The target is a tetratricopeptide repeat protein from Acidobacteriota, possibly a single domain of it.

Target sequence: MLTQFLEQNPNDAFARYGLAMEYSNLGQTETALQQFSRLLELHPDYTNGYFMAAQTLAKAERNEEARAMLQKGLESARRTGNRHAQSEMQAMLDELS

Starting binder sequence: SGRERAIRLARKLLRQPRLSPEARAKLRRILEELERRARAGDDRGSSFAERAAAVAIVRAMRRESR

Folding the sequences together gives this model.
Amino acid sequence: MLTQFLEQNPNDAFARYGLAMEYSNLGQTETALQQFSRLLELHPDYTNGYFMAAQTLAKAERNEEARAMLQKGLESARRTGNRHAQSEMQAMLDELS
Amino acid sequence: SGRERAIRLARKLLRQPRLSPEARAKLRRILEELERRARAGDDRGSSFAERAAAVAIVRAMRRESR
């Protein structure tokens, strides 16, 4: 149902974010990352998208990509004033070091 | 805000013509809770609240794909 909704509403950020997260939860890593990539192309300041994409990458043991995603997410958190996301992403970045 | 985005999505999905009565009831309950929290001024910008709302909506809609 959500995929049909996104065909008619391709720029809906929240629906795409939710779809990407569900693919990640199901272990469909590449499909999840494709949805996160589309989300962040369309909405570069969707801060939580960077964080969840990084978690998906880290679960797949793609830690260099996860770190790069976290750096982009930290920039987004700074621009949008999202202190909670900033703390979460910094903690994850430290853990991956 | 992520709560406002979730409210807008739930309202759009409730307009879908092929929504089962069960999915419609679940979405309506999710929407009512989100609107209640918005009226109460529970304005937390946490990523946890946004994630929870997104997951709840996606899972309510997943049963429609069977």

Nothing here has been tested in an assay: all structures and effects on binding are a model's predictions.

## Candidate 1

What happens when the binder changes from E to Y at position 50, in helix 3?

Predicted binding is reduced, so the starting design remains the incumbent, the best so far. E50 lies against the target's F14, Y17 and Y46 and hydrogen-bonds to its Y46 and N48. With tyrosine, the binder has no reliable placement. A bulky ring probably cannot reproduce the carboxylate's bonds.

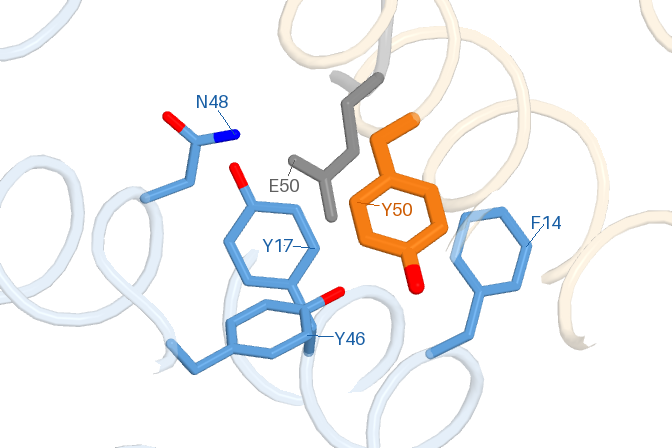
E to Y at position 50 near target F14, Y17, Y46 and N48, with the old side chain gray, the new one orange and target residues blue. The close-ups each come from a single predicted structure, whose polar contacts are dashed; the text counts only contacts that most of the models share.

## Candidate 2

How does F to Q at position 48, also in helix 3, fare?

Computed binding goes up, and this candidate becomes the incumbent. Neither side chain keeps a steady hold on the target, and the binder's E64 loses its contact with target M1. The contacts do not explain the gain.

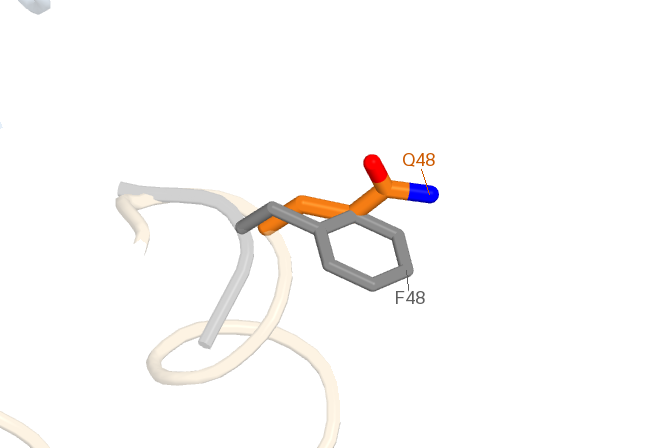
F to Q at position 48, with no target residue near enough to draw.

## Candidate 3

What does M to Q at position 61, late in helix 3, do?

It is predicted to be very harmful and is dropped. The binder's M61 rests against target M1, whereas the glutamine version has no convincing bound arrangement. The side chains are similar in length, which suggests that methionine's nonpolar character is what counts.

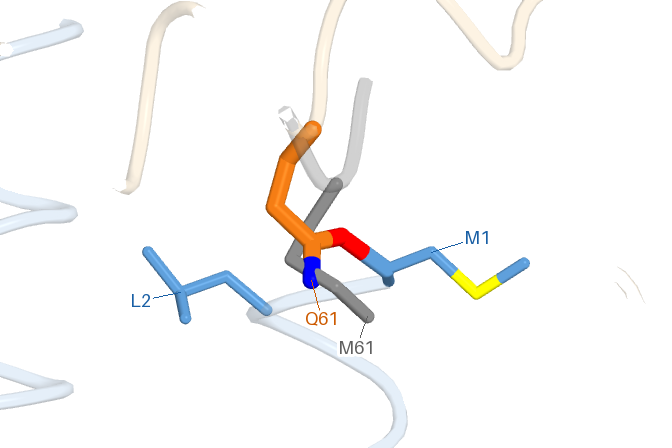
M to Q at position 61, beside target M1 and L2.

## Candidate 4

What follows from L to D at position 9, in helix 1?

Computed binding goes down sharply, and the incumbent stays. The binder's L9 nestles against target F5, F14 and A15; with aspartate, the model cannot place the binder confidently. Burying a charge in this greasy patch is likely to be costly.

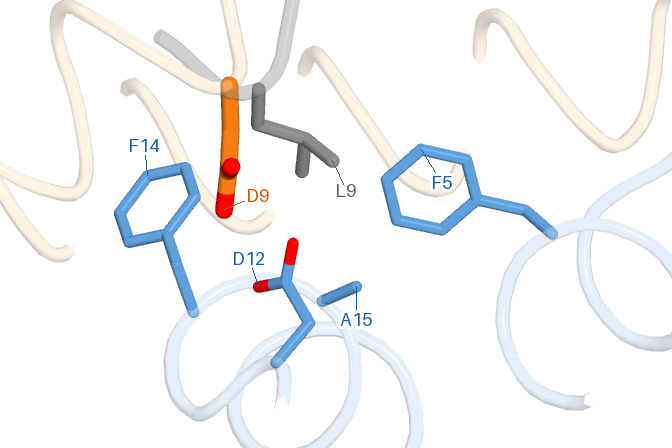
L to D at position 9, among target F5, D12, F14 and A15.

## Candidate 5

Does S to L at position 65, in the binder's tail, matter?

Predicted binding is reduced, so serine is kept. S65 has no lasting contact with the target, yet leucine leaves the binding mode uncertain. No lost contact accounts for this.

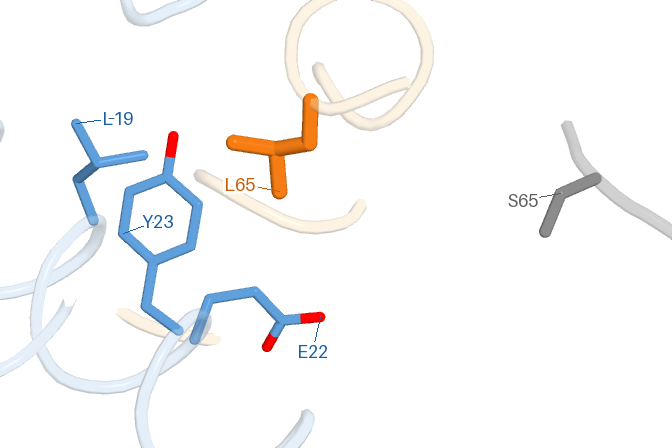
S to L at position 65, overlaid on the earlier design's pose near target L19, E22 and Y23.

## Candidate 6

What about G to Y at position 2, at the start of helix 1?

The change is predicted to be helpful and joins Q48 in the incumbent. Tyrosine, like glycine, only grazes target F14. Elsewhere, the binder's E50 trades packing on target F14 for Y46, while its R51 loses a contact with target Y17 and a salt bridge to E88. The binder may sit a little differently, but the source of the gain is unclear.

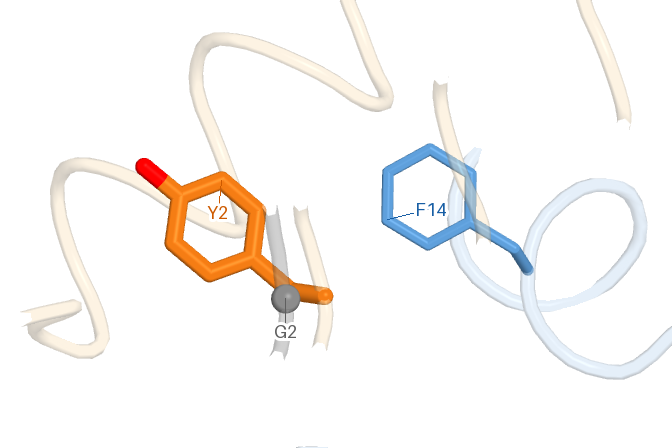
G to Y at position 2, next to target F14.

## Candidate 7

What is the effect of A to M at position 54, midway along helix 3?

Predicted binding is greatly reduced, and alanine stays. The binder's A54 fits against target F14 and Y17, while methionine yields no dependable complex. The space by these rings probably holds a methyl group but not a long side chain.

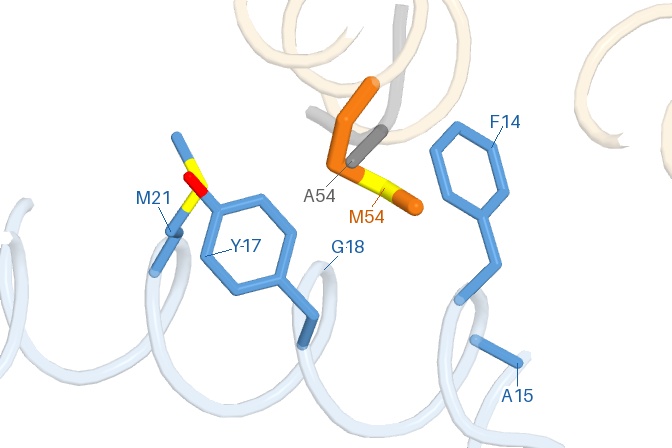
A to M at position 54, among target F14, A15, Y17, G18 and M21.

## Candidate 8

How does the binder respond to Y to F at position 2?

Computed binding goes down steeply, so Y2 is retained. Tyrosine brushes target F14, and phenylalanine leaves the binder without a clear position. The only chemical difference is the hydroxyl, which may therefore matter, although no hydrogen bond to the target appears to explain why.

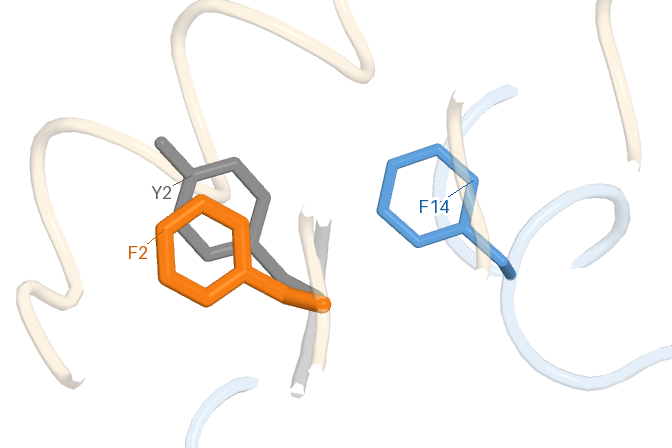
Y to F at position 2, next to target F14.

## Candidate 9

What comes of R to L at position 59, in helix 3?

It is predicted to be strongly harmful and is discarded. The binder's R59 lies along target E22 and forms a salt bridge with it. Leucine has no charge to offer that acid, a likely reason why no trustworthy complex emerges.

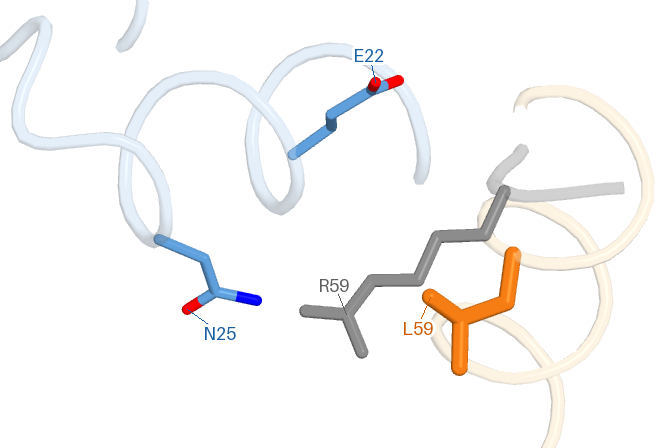
R to L at position 59, near target E22 and N25.

## Candidate 10

How does A to I at position 6, in helix 1, turn out?

Predicted binding is much reduced, and the incumbent stands. The binder's A6 sits against target F14, but with isoleucine the docking becomes uncertain. Both residues are nonpolar, so the branched side chain's bulk is the probable trouble.

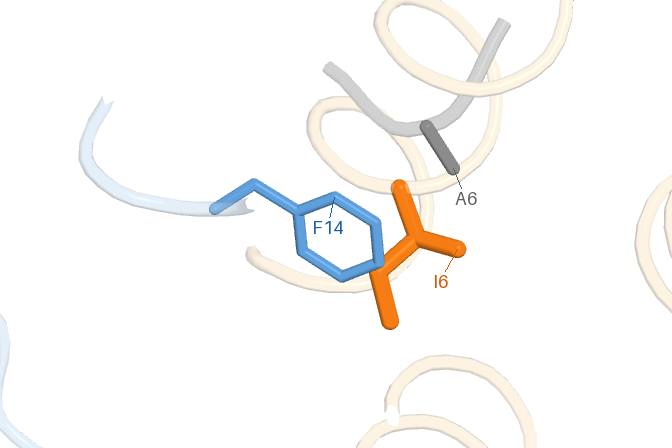
A to I at position 6, beside target F14.

## Candidate 11

What does R to Y at position 5, in helix 1, bring?

Computed binding goes down a long way, and arginine is kept. The binder's R5 leans on target F14; the tyrosine version finds no reliable seat. A flexible, positively charged side chain may suit this aromatic surface better than a stiff ring.

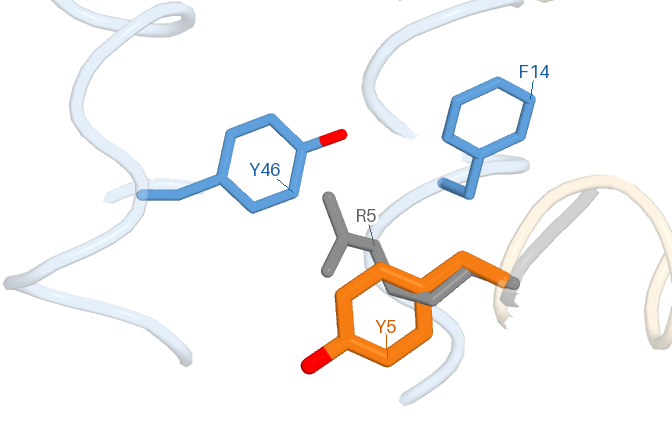
R to Y at position 5, near target F14 and Y46.

## Candidate 12

And what about R to Y at position 59?

This is predicted to be very harmful, so R59 stays. The binder's packing and salt bridge with target E22 give way to an uncertain placement. Tyrosine can donate a hydrogen bond but, like leucine, is uncharged, which points to the positive charge as the shared loss.

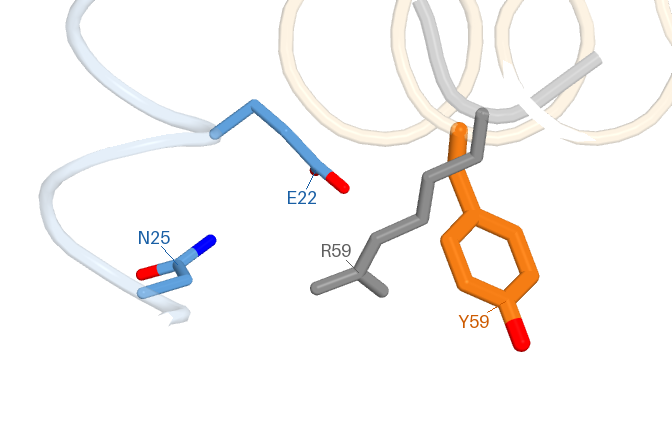
R to Y at position 59, near target E22 and N25.

## Candidate 13

What happens with R to A at position 51, in helix 3?

Predicted binding is improved, and A51 is carried forward with Y2 and Q48. The binder's arginine, already without its salt bridge to target E88, lay against target M21; alanine meets target Y17. A small, helix-friendly residue may fit this largely nonpolar surface more closely than a long, charged one.

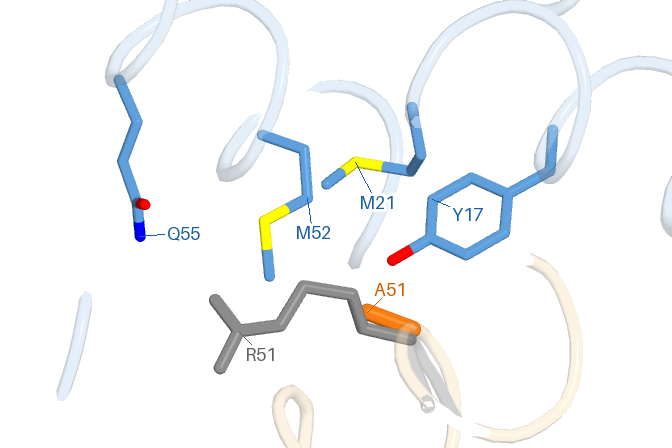
R to A at position 51, near target Y17, M21, M52 and Q55.

## Candidate 14

How does Y to H at position 2 compare with the incumbent?

Computed binding goes down markedly, and tyrosine remains. Y2 only skims target F14, yet histidine leaves the binder's placement in doubt. Taken with phenylalanine, this suggests that a ring alone is not enough, though the contacts do not reveal what tyrosine adds.

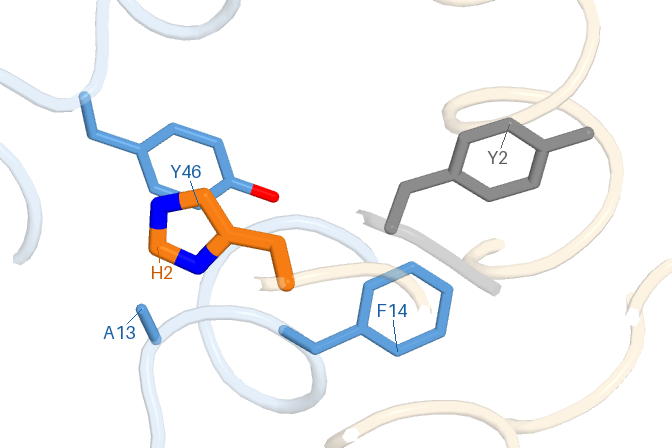
Y to H at position 2, near target A13, F14 and Y46.

## Candidate 15

What results from R to M at position 62, just past helix 3?

The change is predicted to be harmful and is left behind. The binder's R62 touches target E22, while methionine spreads across target L19, E22 and Y23. The broader contact apparently does not make up for removing a positive charge beside the acid.

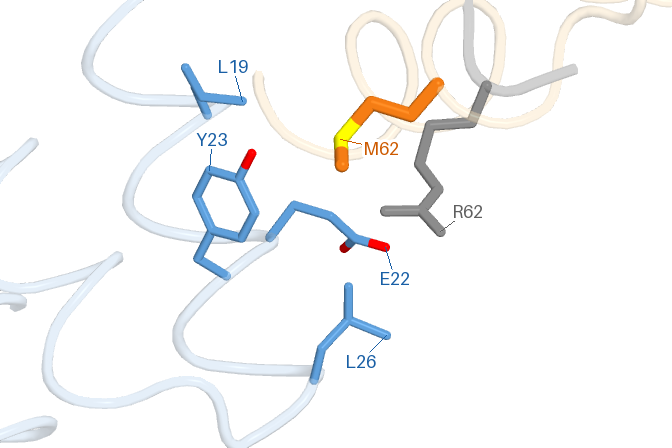
R to M at position 62, near target L19, E22, Y23 and L26.

## Candidate 16

What does A to G at position 6 do?

Computed binding goes up, making this the new incumbent. Glycine has only a glancing contact with target F14, where alanine pressed against it. The binder's I57 now reaches F14, while its K12 loses a salt bridge to target D12. Glycine usually weakens a helix, but here it may make room for the ring, consistent with the result for isoleucine.

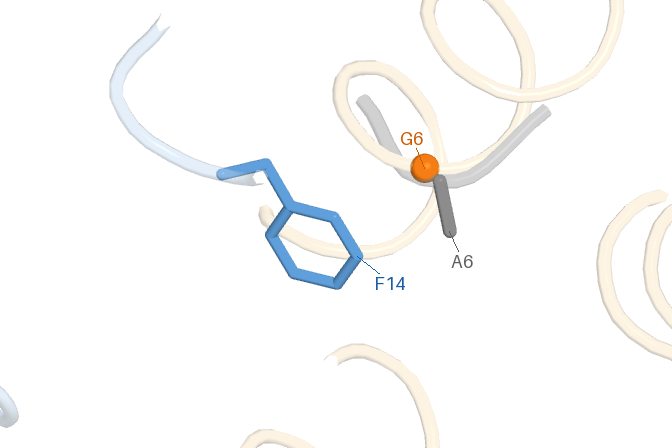
A to G at position 6, beside target F14.

## Candidate 17

Where does A to D at position 53, in helix 3, lead?

Predicted binding is sharply reduced, so alanine stays. Either residue just brushes target F14, but the binder's Y2 and I57 lose their packing on that ring. Its E50 shifts from packing on target N48 to F14, and its K12 regains the salt bridge to target D12. An acid here probably disturbs the nonpolar cluster around F14.

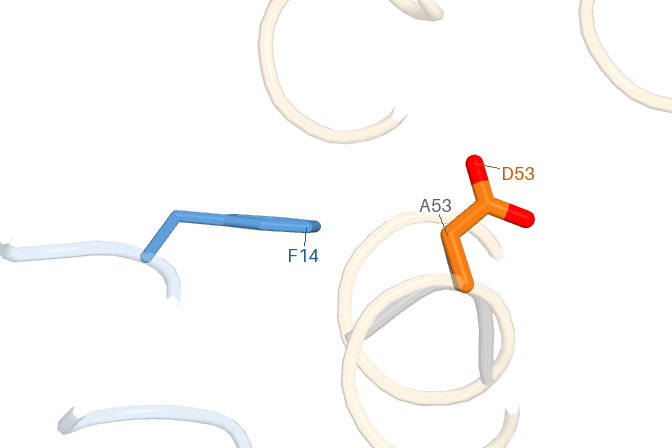
A to D at position 53, beside target F14.

## Candidate 18

What is the effect of L to V at position 9?

It is predicted to be harmful, and leucine is kept. The binder's V9 still meets target F5 and F14 but no longer reaches A15. Valine is predicted to cost less than aspartate did, suggesting that this patch needs nonpolar character first and leucine's reach as well.

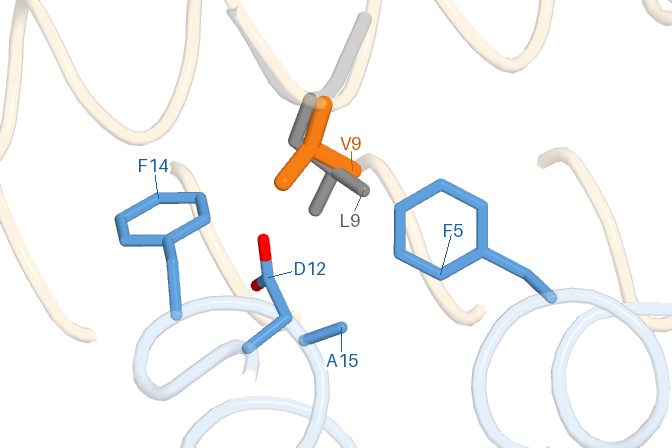
L to V at position 9, among target F5, D12, F14 and A15.

## What the predictions favor

The best design overall is candidate 16, with G to Y at position 2, A to G at position 6, F to Q at position 48 and R to A at position 51. Its predicted binding is greatly improved over the start, and its interface is modelled with confidence.

Final binder sequence: SYRERGIRLARKLLRQPRLSPEARAKLRRILEELERRARAGDDRGSSQAEAAAAVAIVRAMRRESR

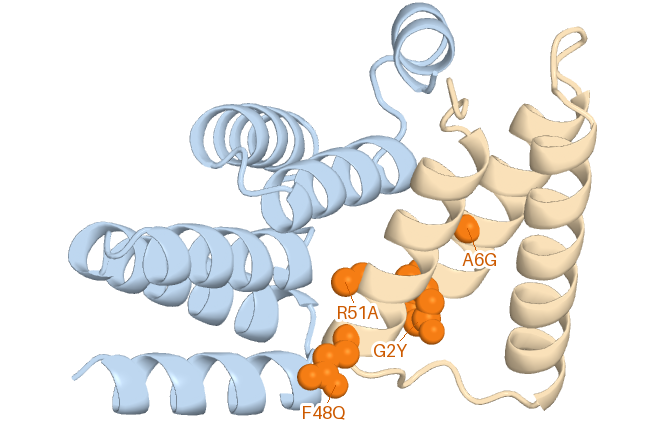
The final complex, with the target pale blue, the binder pale orange and side chains that differ from the start as orange spheres.

The predictions favor a close, mostly nonpolar fit around target F14, which the binder's Y2, R5, L9, A54 and I57 all touch. They prefer leucine at binder position 9, reaching target F5 and A15 too, and methionine at 61, against target M1 and L2. Small residues do best at binder positions 6, 51 and 54: glycine at the first and alanine at the others. The binder's L13, V55 and V58 extend the nonpolar surface but were never varied.

Among polar contacts, the predictions favor binder E50, hydrogen-bonded to target Y46 and N48, and arginines at binder positions 59 and 62, paired with target E22. They also prefer the binder's Y2, Q48 and S65, for reasons the contacts leave open. They disfavor bulk at binder positions 6, 50 and 54, acids at 9 and 53, a ring at 5, a polar amide at 61, and the loss of positive charge facing target E22.